A tryptophan stands out from one helix of the glutamate-rich protein GrpB from Bacillales, the target of this series. Its broad ring marks one end of a long site in which hydrophobic side chains mix with charged ones. The starting design is a 63-residue minibinder with three helices.

Target sequence: MRKVEVCSYNEKWAQMFMEEAEKLNHIFRNEIVDIHHIGSTSVLGLKAKPTIDIMPVVNDINNVDKYNLEMQEIGYEPKGENGIPGRRYFQKGGDNRSHHVHIYQIGSYEIKRHLAFRDYLKSHTDEIKNYGELKEKLADIELKALEWYEENNNKSLNNRL

Starting binder sequence: DEEDDDENDALLELLREQGYFPAEAFKIMYKKNISKYPKLALFKDGIVEEEMQSLEDNMADIV

Modelled complex:
């Protein structure tokens, strides 16, 4: 079971993004048009789970799969679209998730959605505090969800015996 | 904060008694808690999607 706790903003998150973005630029080279730091770790002062969300923007999403082995060599697990058509998704760190990579083709609405949320929070300090509080509440609900899921799995196994 | 915890516990128990699957129940609970923040609720679907992804990842590791 993955344990993820909401933490106070860590000043090192911006550097962790920059270092990983450099590696991604090296792998994808001319395929990448732009790379954005997104998600809660991209917002100064926002409490977050300490997983760095990175959004490379590419010219042609169909060319991304060619680089799956190079992504694996630096520790990423390719997940394909993982529920969002037209995305390529990668996870790094296993149970101790350190990075998520969300790749979209130029012109995708998902790019605008992620940037709009980030930029909104960056410009609304009161909402940064509010979202930090919300994230702690949602993390508490998540813990209850995992306990419920474990109880149901145990009961299902016992009933079959 | 204590009132929110009590409300969340009561809602969770109600949804369990009504026979919801866990993922359905927690999406409802997330939406209710997000709605208490009117400006953040403008981004509700994105927030829920991120939280449900984390929950689904954790549940896959249970099995």
């Amino acid at each position: 079971m993955r344990k993820v706790e909401v933490c106070s903003y860590n000043e090192k998150w911006a550097q962790m993004f920059m270092e990983e973005a450099e590696k991604l630029n090296h792998i994808f080279r001319n395929e990448i048009v732009d790379i954005h730091h997104i998600g809660s770790t991209s917002v100064l002062g926002l409490k977050a789970k300490p997983t760095i969300d990175i959004m490379p923007v590419v010219n042609d999403i169909n060319n991304v799969d060619k680089y799956n082995l190079e992504m694996q060599e630096i520790g990423y697990e390719p997940k394909g679209e993982n529920g969002i058509p037209g995305r390529r998704y990668f996870q790094k760190g296993g149970d101790n998730r350190s990075h998520h990579v969300h790749i979209y083709q130029i012109g995708s609405y998902e790019i605008k959605r992620h940037l709009a949320f980030r930029d909104y929070l960056k410009s609304h300090t009161d909402e940064i505090k509010n979202y930090g509080e919300l994230k702690e509440k949602l993390a508490d609900i998540e813990l209850k969800a995992l306990e419920w899921y474990e109880e149901n799995n145990n009961k299902s196994l016992n009933n079959r015996l | 904060d204590e009132e929110d915890d009590d409300e969340n516990d009561a809602l969770l128990e109600l949804l369990r008694e009504q026979g919801y699957f866990p993922a359905e129940a927690f999406k409802i609970m997330y939406k209710k808690n997000i709605s208490k923040y009117p400006k953040l609720a403008l981004f509700k679907d994105g927030i829920v999607e991120e939280e449900m992804q984390s929950l689904e990842d954790n549940m896959a590791d249970i099995v």

All structures and binding changes described here are computed, and none is measured in the laboratory. Each variant makes one or two swaps in the binder and is compared with the running best, which is initially the starting design.

In the starting model, binder helices 1 and 2 gather around that tryptophan, target Trp148, and nearby Ile141. Binder helix 3 runs past target Phe117 and Tyr131 toward Leu146.

## Variant 1: positions 49 and 53

Against the running best, the variant with Glu49 to Leu and Gln53 to Gly is predicted to bind far more weakly. It yields no reliable pose. Both positions lie in helix 3, where Glu49 forms a salt bridge with target Arg113 and Gln53 only grazes target Asn82 and Tyr89. Leucine cannot keep the charge pair, and glycine may loosen the helix, but the two effects cannot be separated.

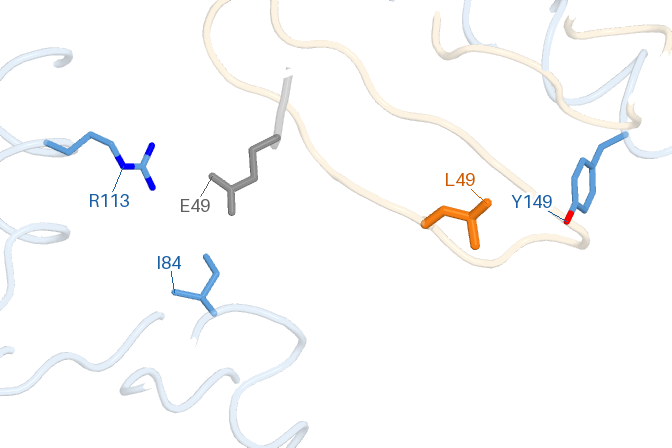
Glu49 to Leu, overlaid on the earlier pose, with the old side chain gray, the new one orange, and target Ile84, Arg113 and Tyr149 blue. Only one of the repeated predictions is pictured each time, with dashes for its possible hydrogen bonds; some don't hold up in repeat predictions, and the text doesn't count them.

## Variant 2: positions 22 and 63

Under Pro22 to Ile and Val63 to Gln, predicted binding is much worse. The binder can no longer be placed with confidence. Pro22, in helix 2, normally rests against target Trp148 and Tyr149, whereas the terminal Val63 has no consistent partner. Proline rings stack well on aromatic faces, which makes position 22 the likelier cause, although neither swap is tested alone.

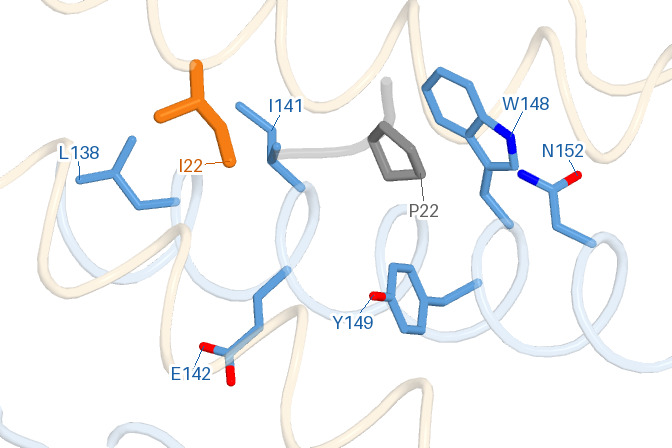
Pro22 to Ile, overlaid on the earlier pose, with target Trp148, Tyr149 and their neighbours.

## Variant 3: position 25

The Ala25 to Ile variant is dropped, with weaker modelled binding. Alanine in helix 2 sits against target Trp148, while isoleucine makes no lasting contact. In helix 1, Leu12 also loses target Trp148 and Asn8 loses target Ile141, though binder Glu51 gains a hydrogen bond to target Tyr131. The larger, branched side chain probably disturbs a close fit around the tryptophan.

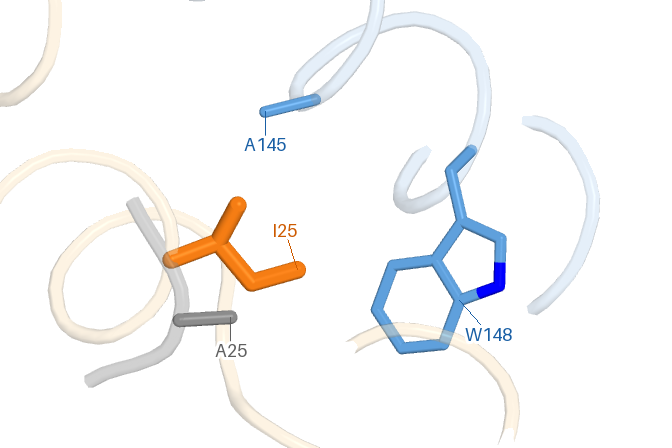
Ala25 to Ile beside target Ala145 and Trp148.

## Variant 4: position 47

Compared with the running best, the Ile47 to Val variant is expected to bind more weakly. Either side chain reaches from helix 3 to target Phe117 and Tyr131, so the contacts alone do not explain the loss. Valine is one carbon smaller and may fill the space beside these rings less completely.

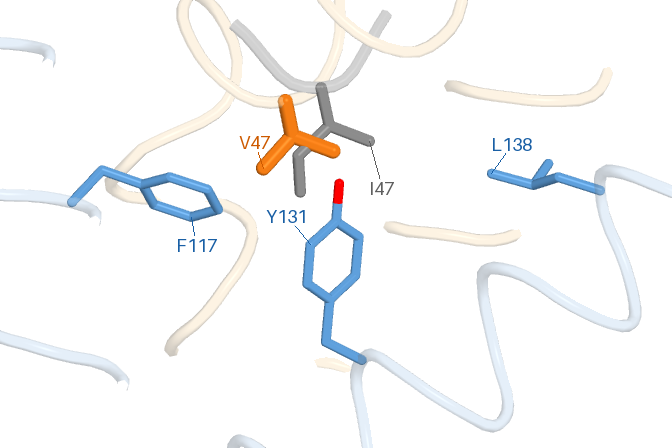
Ile47 to Val with target Phe117, Tyr131 and Leu138.

## Variant 5: positions 30 and 61

With Tyr30 to Ile and Asp61 to Lys, computed binding is far worse. No dependable pose emerges. In the running best, Tyr30 of helix 2 lies against target Leu138 and Ile141, while Asp61 of helix 3 has no stable partner. Isoleucine branches close to the backbone and may fit that hydrophobic patch poorly, but this variant cannot exclude an effect of the charge reversal.

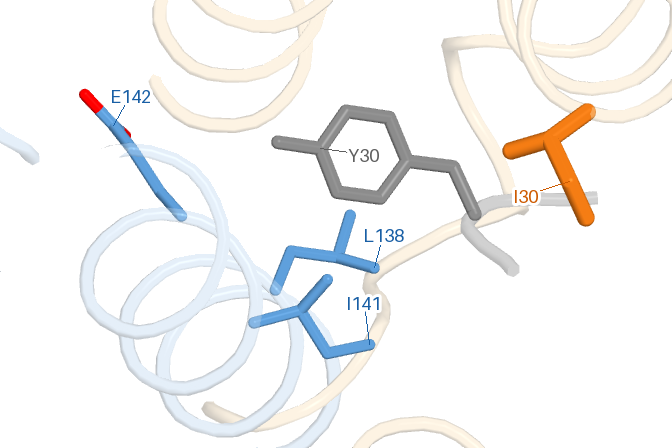
Tyr30 to Ile, overlaid on the earlier pose, with target Leu138, Ile141 and Glu142.

## Variant 6: position 47

The Ile47 to Phe variant is set aside, as it is predicted to bind worse. The ring keeps target Phe117 but loses Tyr131. Along helix 3, Glu49 gives up its salt bridge to target Arg113, and Asn58 its hydrogen bond to target Glu142. Since a smaller and a larger residue both fare worse, this space appears suited to the size and shape of isoleucine.

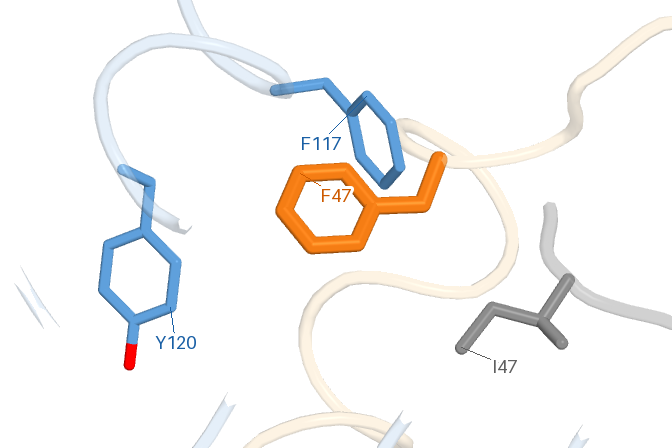
Ile47 to Phe, with the old binder overlaid on the new pose, beside target Phe117 and Tyr120.

## Variant 7: position 46

Against the running best, the Gly46 to Thr variant is predicted to bind more tightly. Glycine in helix 3 scarcely reaches target Arg113, whereas threonine hydrogen-bonds to it and also meets target Phe117. A hydroxyl and a methyl group seem well matched to this boundary between charged and aromatic surface, and replacing glycine may also steady the helix. The swap is carried forward.

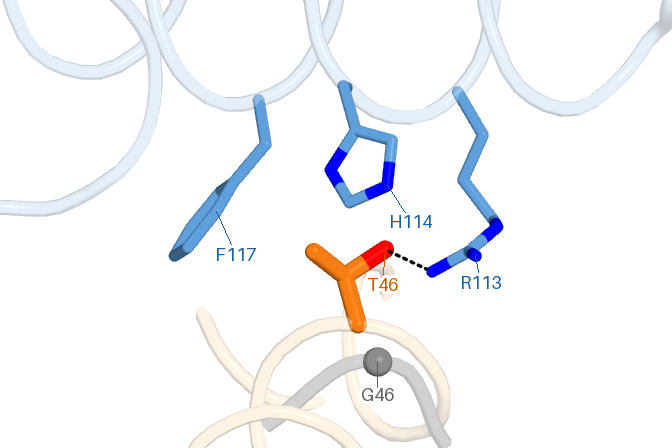
Gly46 to Thr with target Arg113, His114 and Phe117.

## Variant 8: position 43

Under Phe43 to Tyr, modelled binding is essentially unaffected. Both rings extend from helix 3 to target Phe117 and Tyr120, and the added hydroxyl finds no hydrogen-bond partner on the target. The shared ring probably does the work, and Phe43 stays.

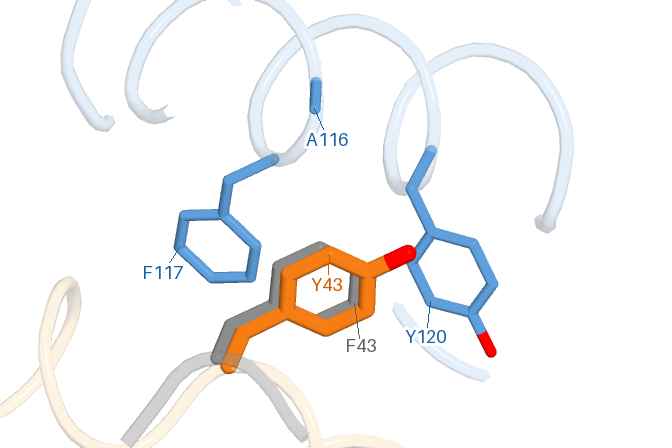
Phe43 to Tyr with target Ala116, Phe117 and Tyr120.

## Variant 9: position 61

The Asp61 to Glu variant brings no predicted gain or loss. In the current running best, Asp61 forms a salt bridge with target Arg97 while lying near the like-charged target Asp95. Glutamate preserves both the attraction and the repulsion, and its added packing against Asp95 seems to count for little. It is not retained.

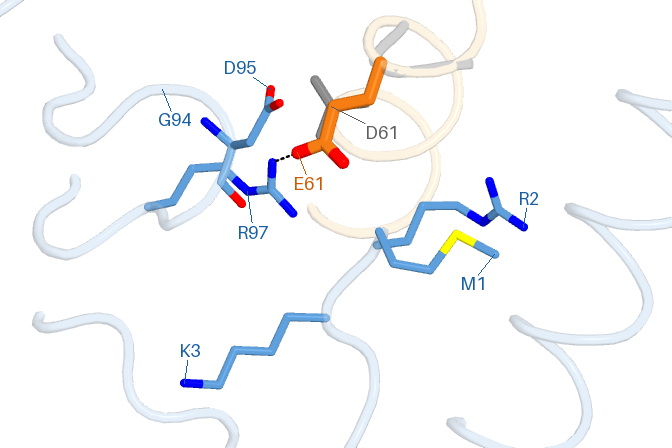
Asp61 to Glu among target residues including Arg2, Asp95 and Arg97.

## Variant 10: positions 49 and 50

Relative to the running best, the variant with Glu49 to Arg and Glu50 to Leu is computed to bind far more weakly. Glu49 here bridges target Arg87 and Arg113; arginine instead pairs with target Glu110 but brings a positive charge near Arg113. Glu50 hydrogen-bonds to target Ser40 and Tyr131 and pairs with target Lys135, while leucine makes only glancing contact.

The pose shifts, and helix 2 loses some packing around target Trp148. This polar stretch of the target appears to favor the acidic pair on helix 3, though the share of each swap is unknown.

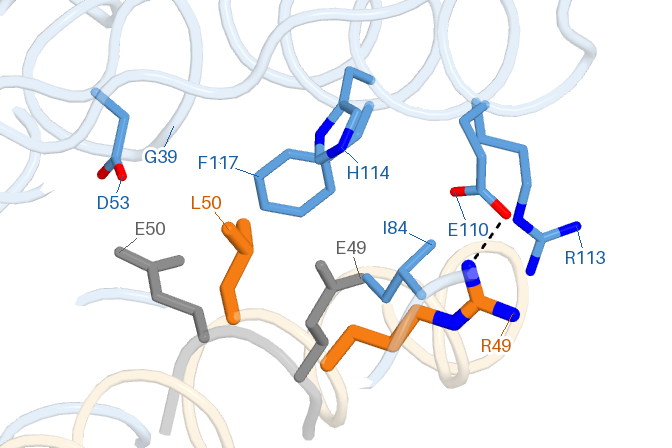
Glu49 to Arg and Glu50 to Leu with target residues including Glu110, Arg113, His114 and Phe117.

## Variant 11: positions 40 and 58

With Leu40 to Tyr and Asn58 to Glu, predicted binding is worse. Early in helix 3, Leu40 touches target Asn130 and Tyr131; tyrosine reaches target Tyr120, Tyr131 and Leu134 and hydrogen-bonds to Glu127 and the Tyr131 backbone. Farther along, Glu58 trades asparagine's hydrogen bonds with target Arg97 and Glu142 for a salt bridge with target Arg2. Binder Glu50 also loses its hydrogen bonds. The new contacts apparently fail to repay the lost polar ones, but neither swap can be singled out.

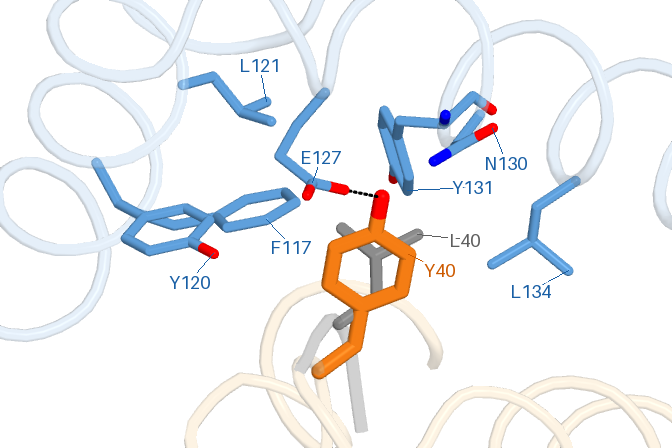
Leu40 to Tyr with target residues including Tyr120, Glu127, Tyr131 and Leu134.

## Variant 12: positions 20 and 30

The variant with Tyr20 to Gly and Tyr30 to Met is kept, with better predicted binding. Loop position 20 only brushes target Trp148 in either form. Met30 holds target Leu138 but releases Ile141, and helix 2 resettles: Pro22 gains target Ala145, while Phe26 exchanges target Lys144, Ala145 and Trp148 for Glu142. Flexible, unbranched methionine may allow a fit that tyrosine and isoleucine do not, although this variant isolates neither swap. Both pass into the running best.

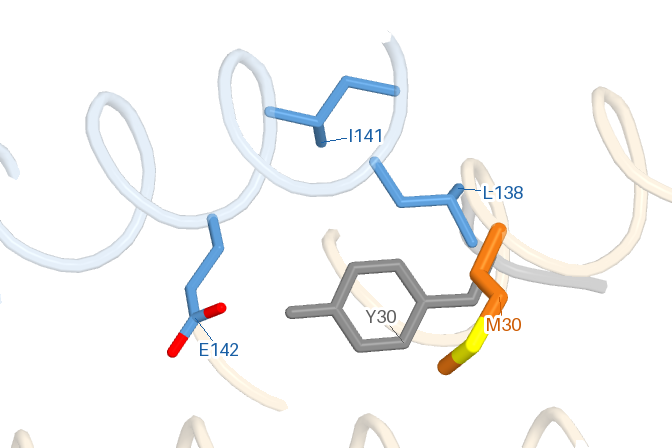
Tyr30 to Met with target Leu138, Ile141 and Glu142.

## Variant 13: positions 21 and 61

The variant with Phe21 to Ser and Asp61 to Lys is expected to bind about as well as the running best. Loop position 21 stays at the fringe of target Trp148. Lys61 loses the salt bridge to target Arg97, but removes the repulsion with target Asp95 and hydrogen-bonds to its backbone. These changes may cancel, and neither swap is kept.

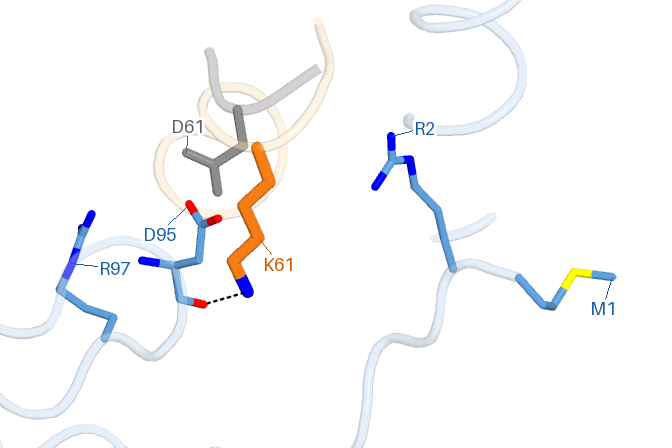
Asp61 to Lys with target Met1, Arg2, Asp95 and Arg97.

## Variant 14: position 21

Under Phe21 to Ser alone, computed binding is about the same. Either residue merely skims target Trp148, suggesting that the phenyl ring adds little to the interface despite its aromatic neighbour. The running best stands.

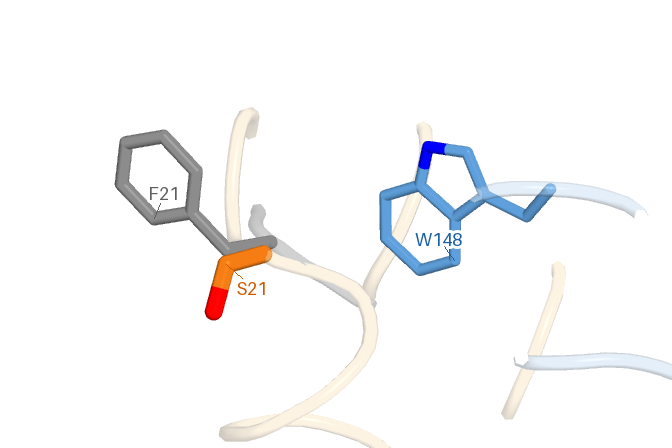
Phe21 to Ser near target Trp148.

## Variant 15: position 6

The Asp6 to Glu variant offers neither gain nor loss in predicted binding. This helix 1 position has no persistent target contact with either acid, so the extra length presumably has nothing to act on. Asp6 remains.

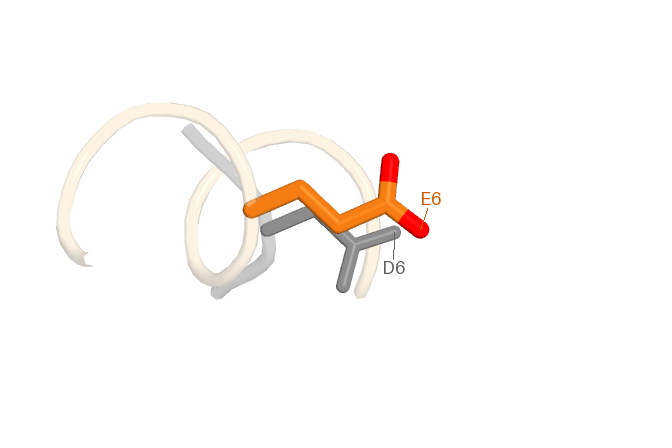
Asp6 to Glu, with no target residue close enough to draw.

## Variant 16: positions 6 and 21

The variant combining Asp6 to Glu with Phe21 to Ser is modelled to bind much like the running best. Glu6 stays clear of the target, and Ser21 hardly meets target Trp148. Two individually neutral swaps remain neutral together and are not adopted.

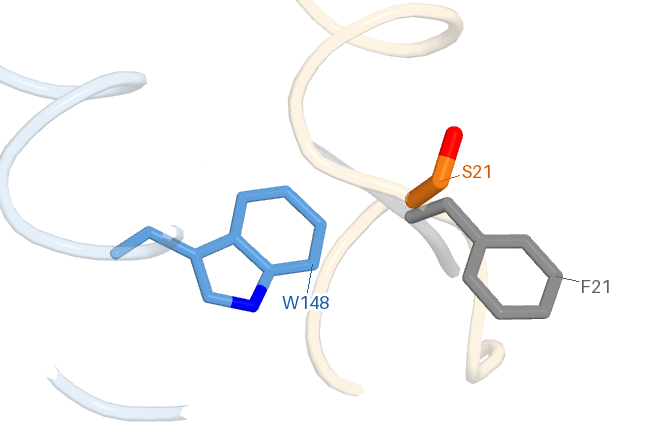
Phe21 to Ser beside target Trp148.

## Variant 17: positions 20 and 61

With Gly20 to Tyr and Asp61 to Lys, predicted binding is effectively unchanged. The restored tyrosine is marginal to target Trp148, and Lys61 again exchanges target Arg97 for the Asp95 backbone. Unless the swaps offset each other, position 20 matters little. Neither is carried forward.

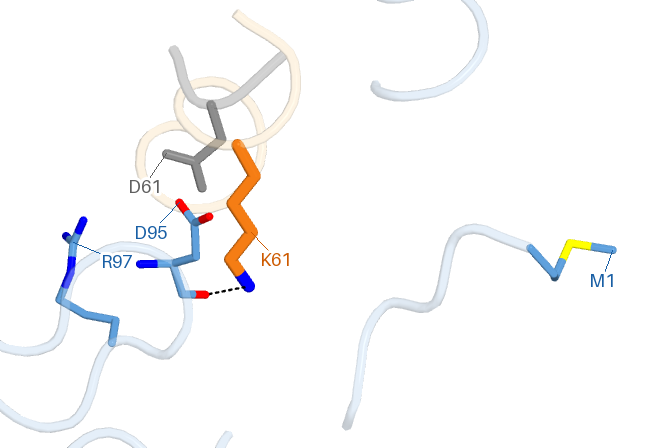
Asp61 to Lys with target Met1, Asp95 and Arg97.

## Variant 18: position 61

Asp61 to Lys alone gives no computed gain or loss and is not kept. Lysine makes the same trade between target Arg97 and Asp95. Its neutrality suggests that restoring Tyr20 is also neutral, so Met30 probably accounts for the gain in variant 12. It likewise points to Ile30 as the cause of the loss in variant 5, although that variant has a different background.

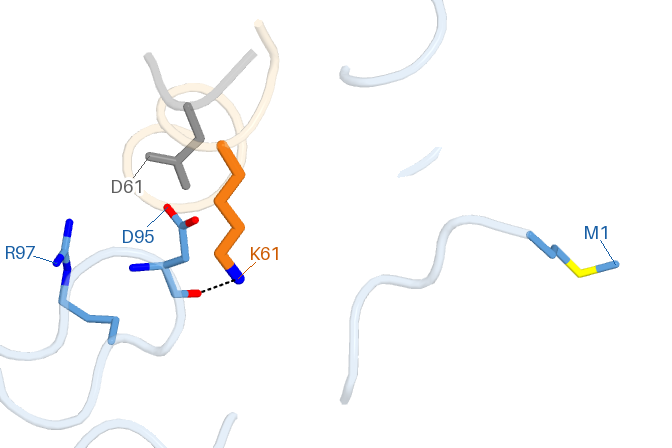
Asp61 to Lys beside target Met1, Asp95 and Arg97.

## What the predictions favor

The overall best is variant 12, which carries Tyr20 to Gly, Tyr30 to Met and Gly46 to Thr. Its interface is modelled with confidence, and it is predicted to bind far better than the starting design.

Final binder sequence: DEEDDDENDALLELLREQGGFPAEAFKIMMKKNISKYPKLALFKDTIVEEEMQSLEDNMADIV

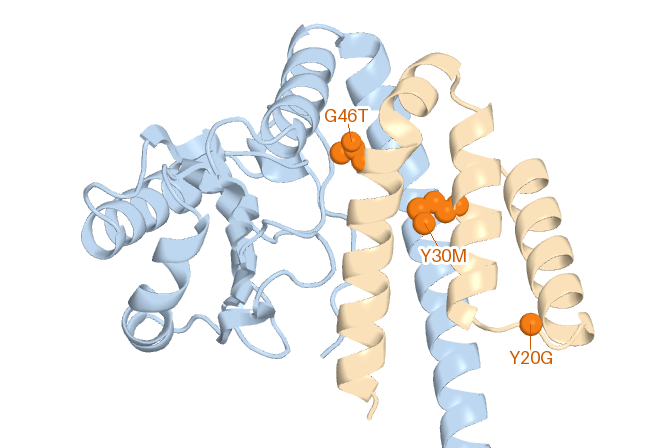
The final complex, with the target pale blue, the binder pale orange and the side chains that differ from the start as orange spheres.

Around target Phe117, the predictions favor closely sized side chains on binder helix 3: an aromatic ring at 43, isoleucine rather than valine or phenylalanine at 47, and threonine at 46, where it also reaches target Arg113. On helix 2, they favor a small alanine at 25 against target Trp148 and, by inference, flexible methionine at 30 against target Leu138. Evidence from paired swaps, which is less certain, supports keeping binder Pro22, Leu40, Gln53 and Asn58, together with the acidic Glu49 and Glu50.

Binder positions 6, 20, 21 and 61 tolerate the alternatives tried. The predictions argue against adding bulk at 25, placing isoleucine at 30, or giving up the charged and hydrogen-bonding side chains in the middle of helix 3.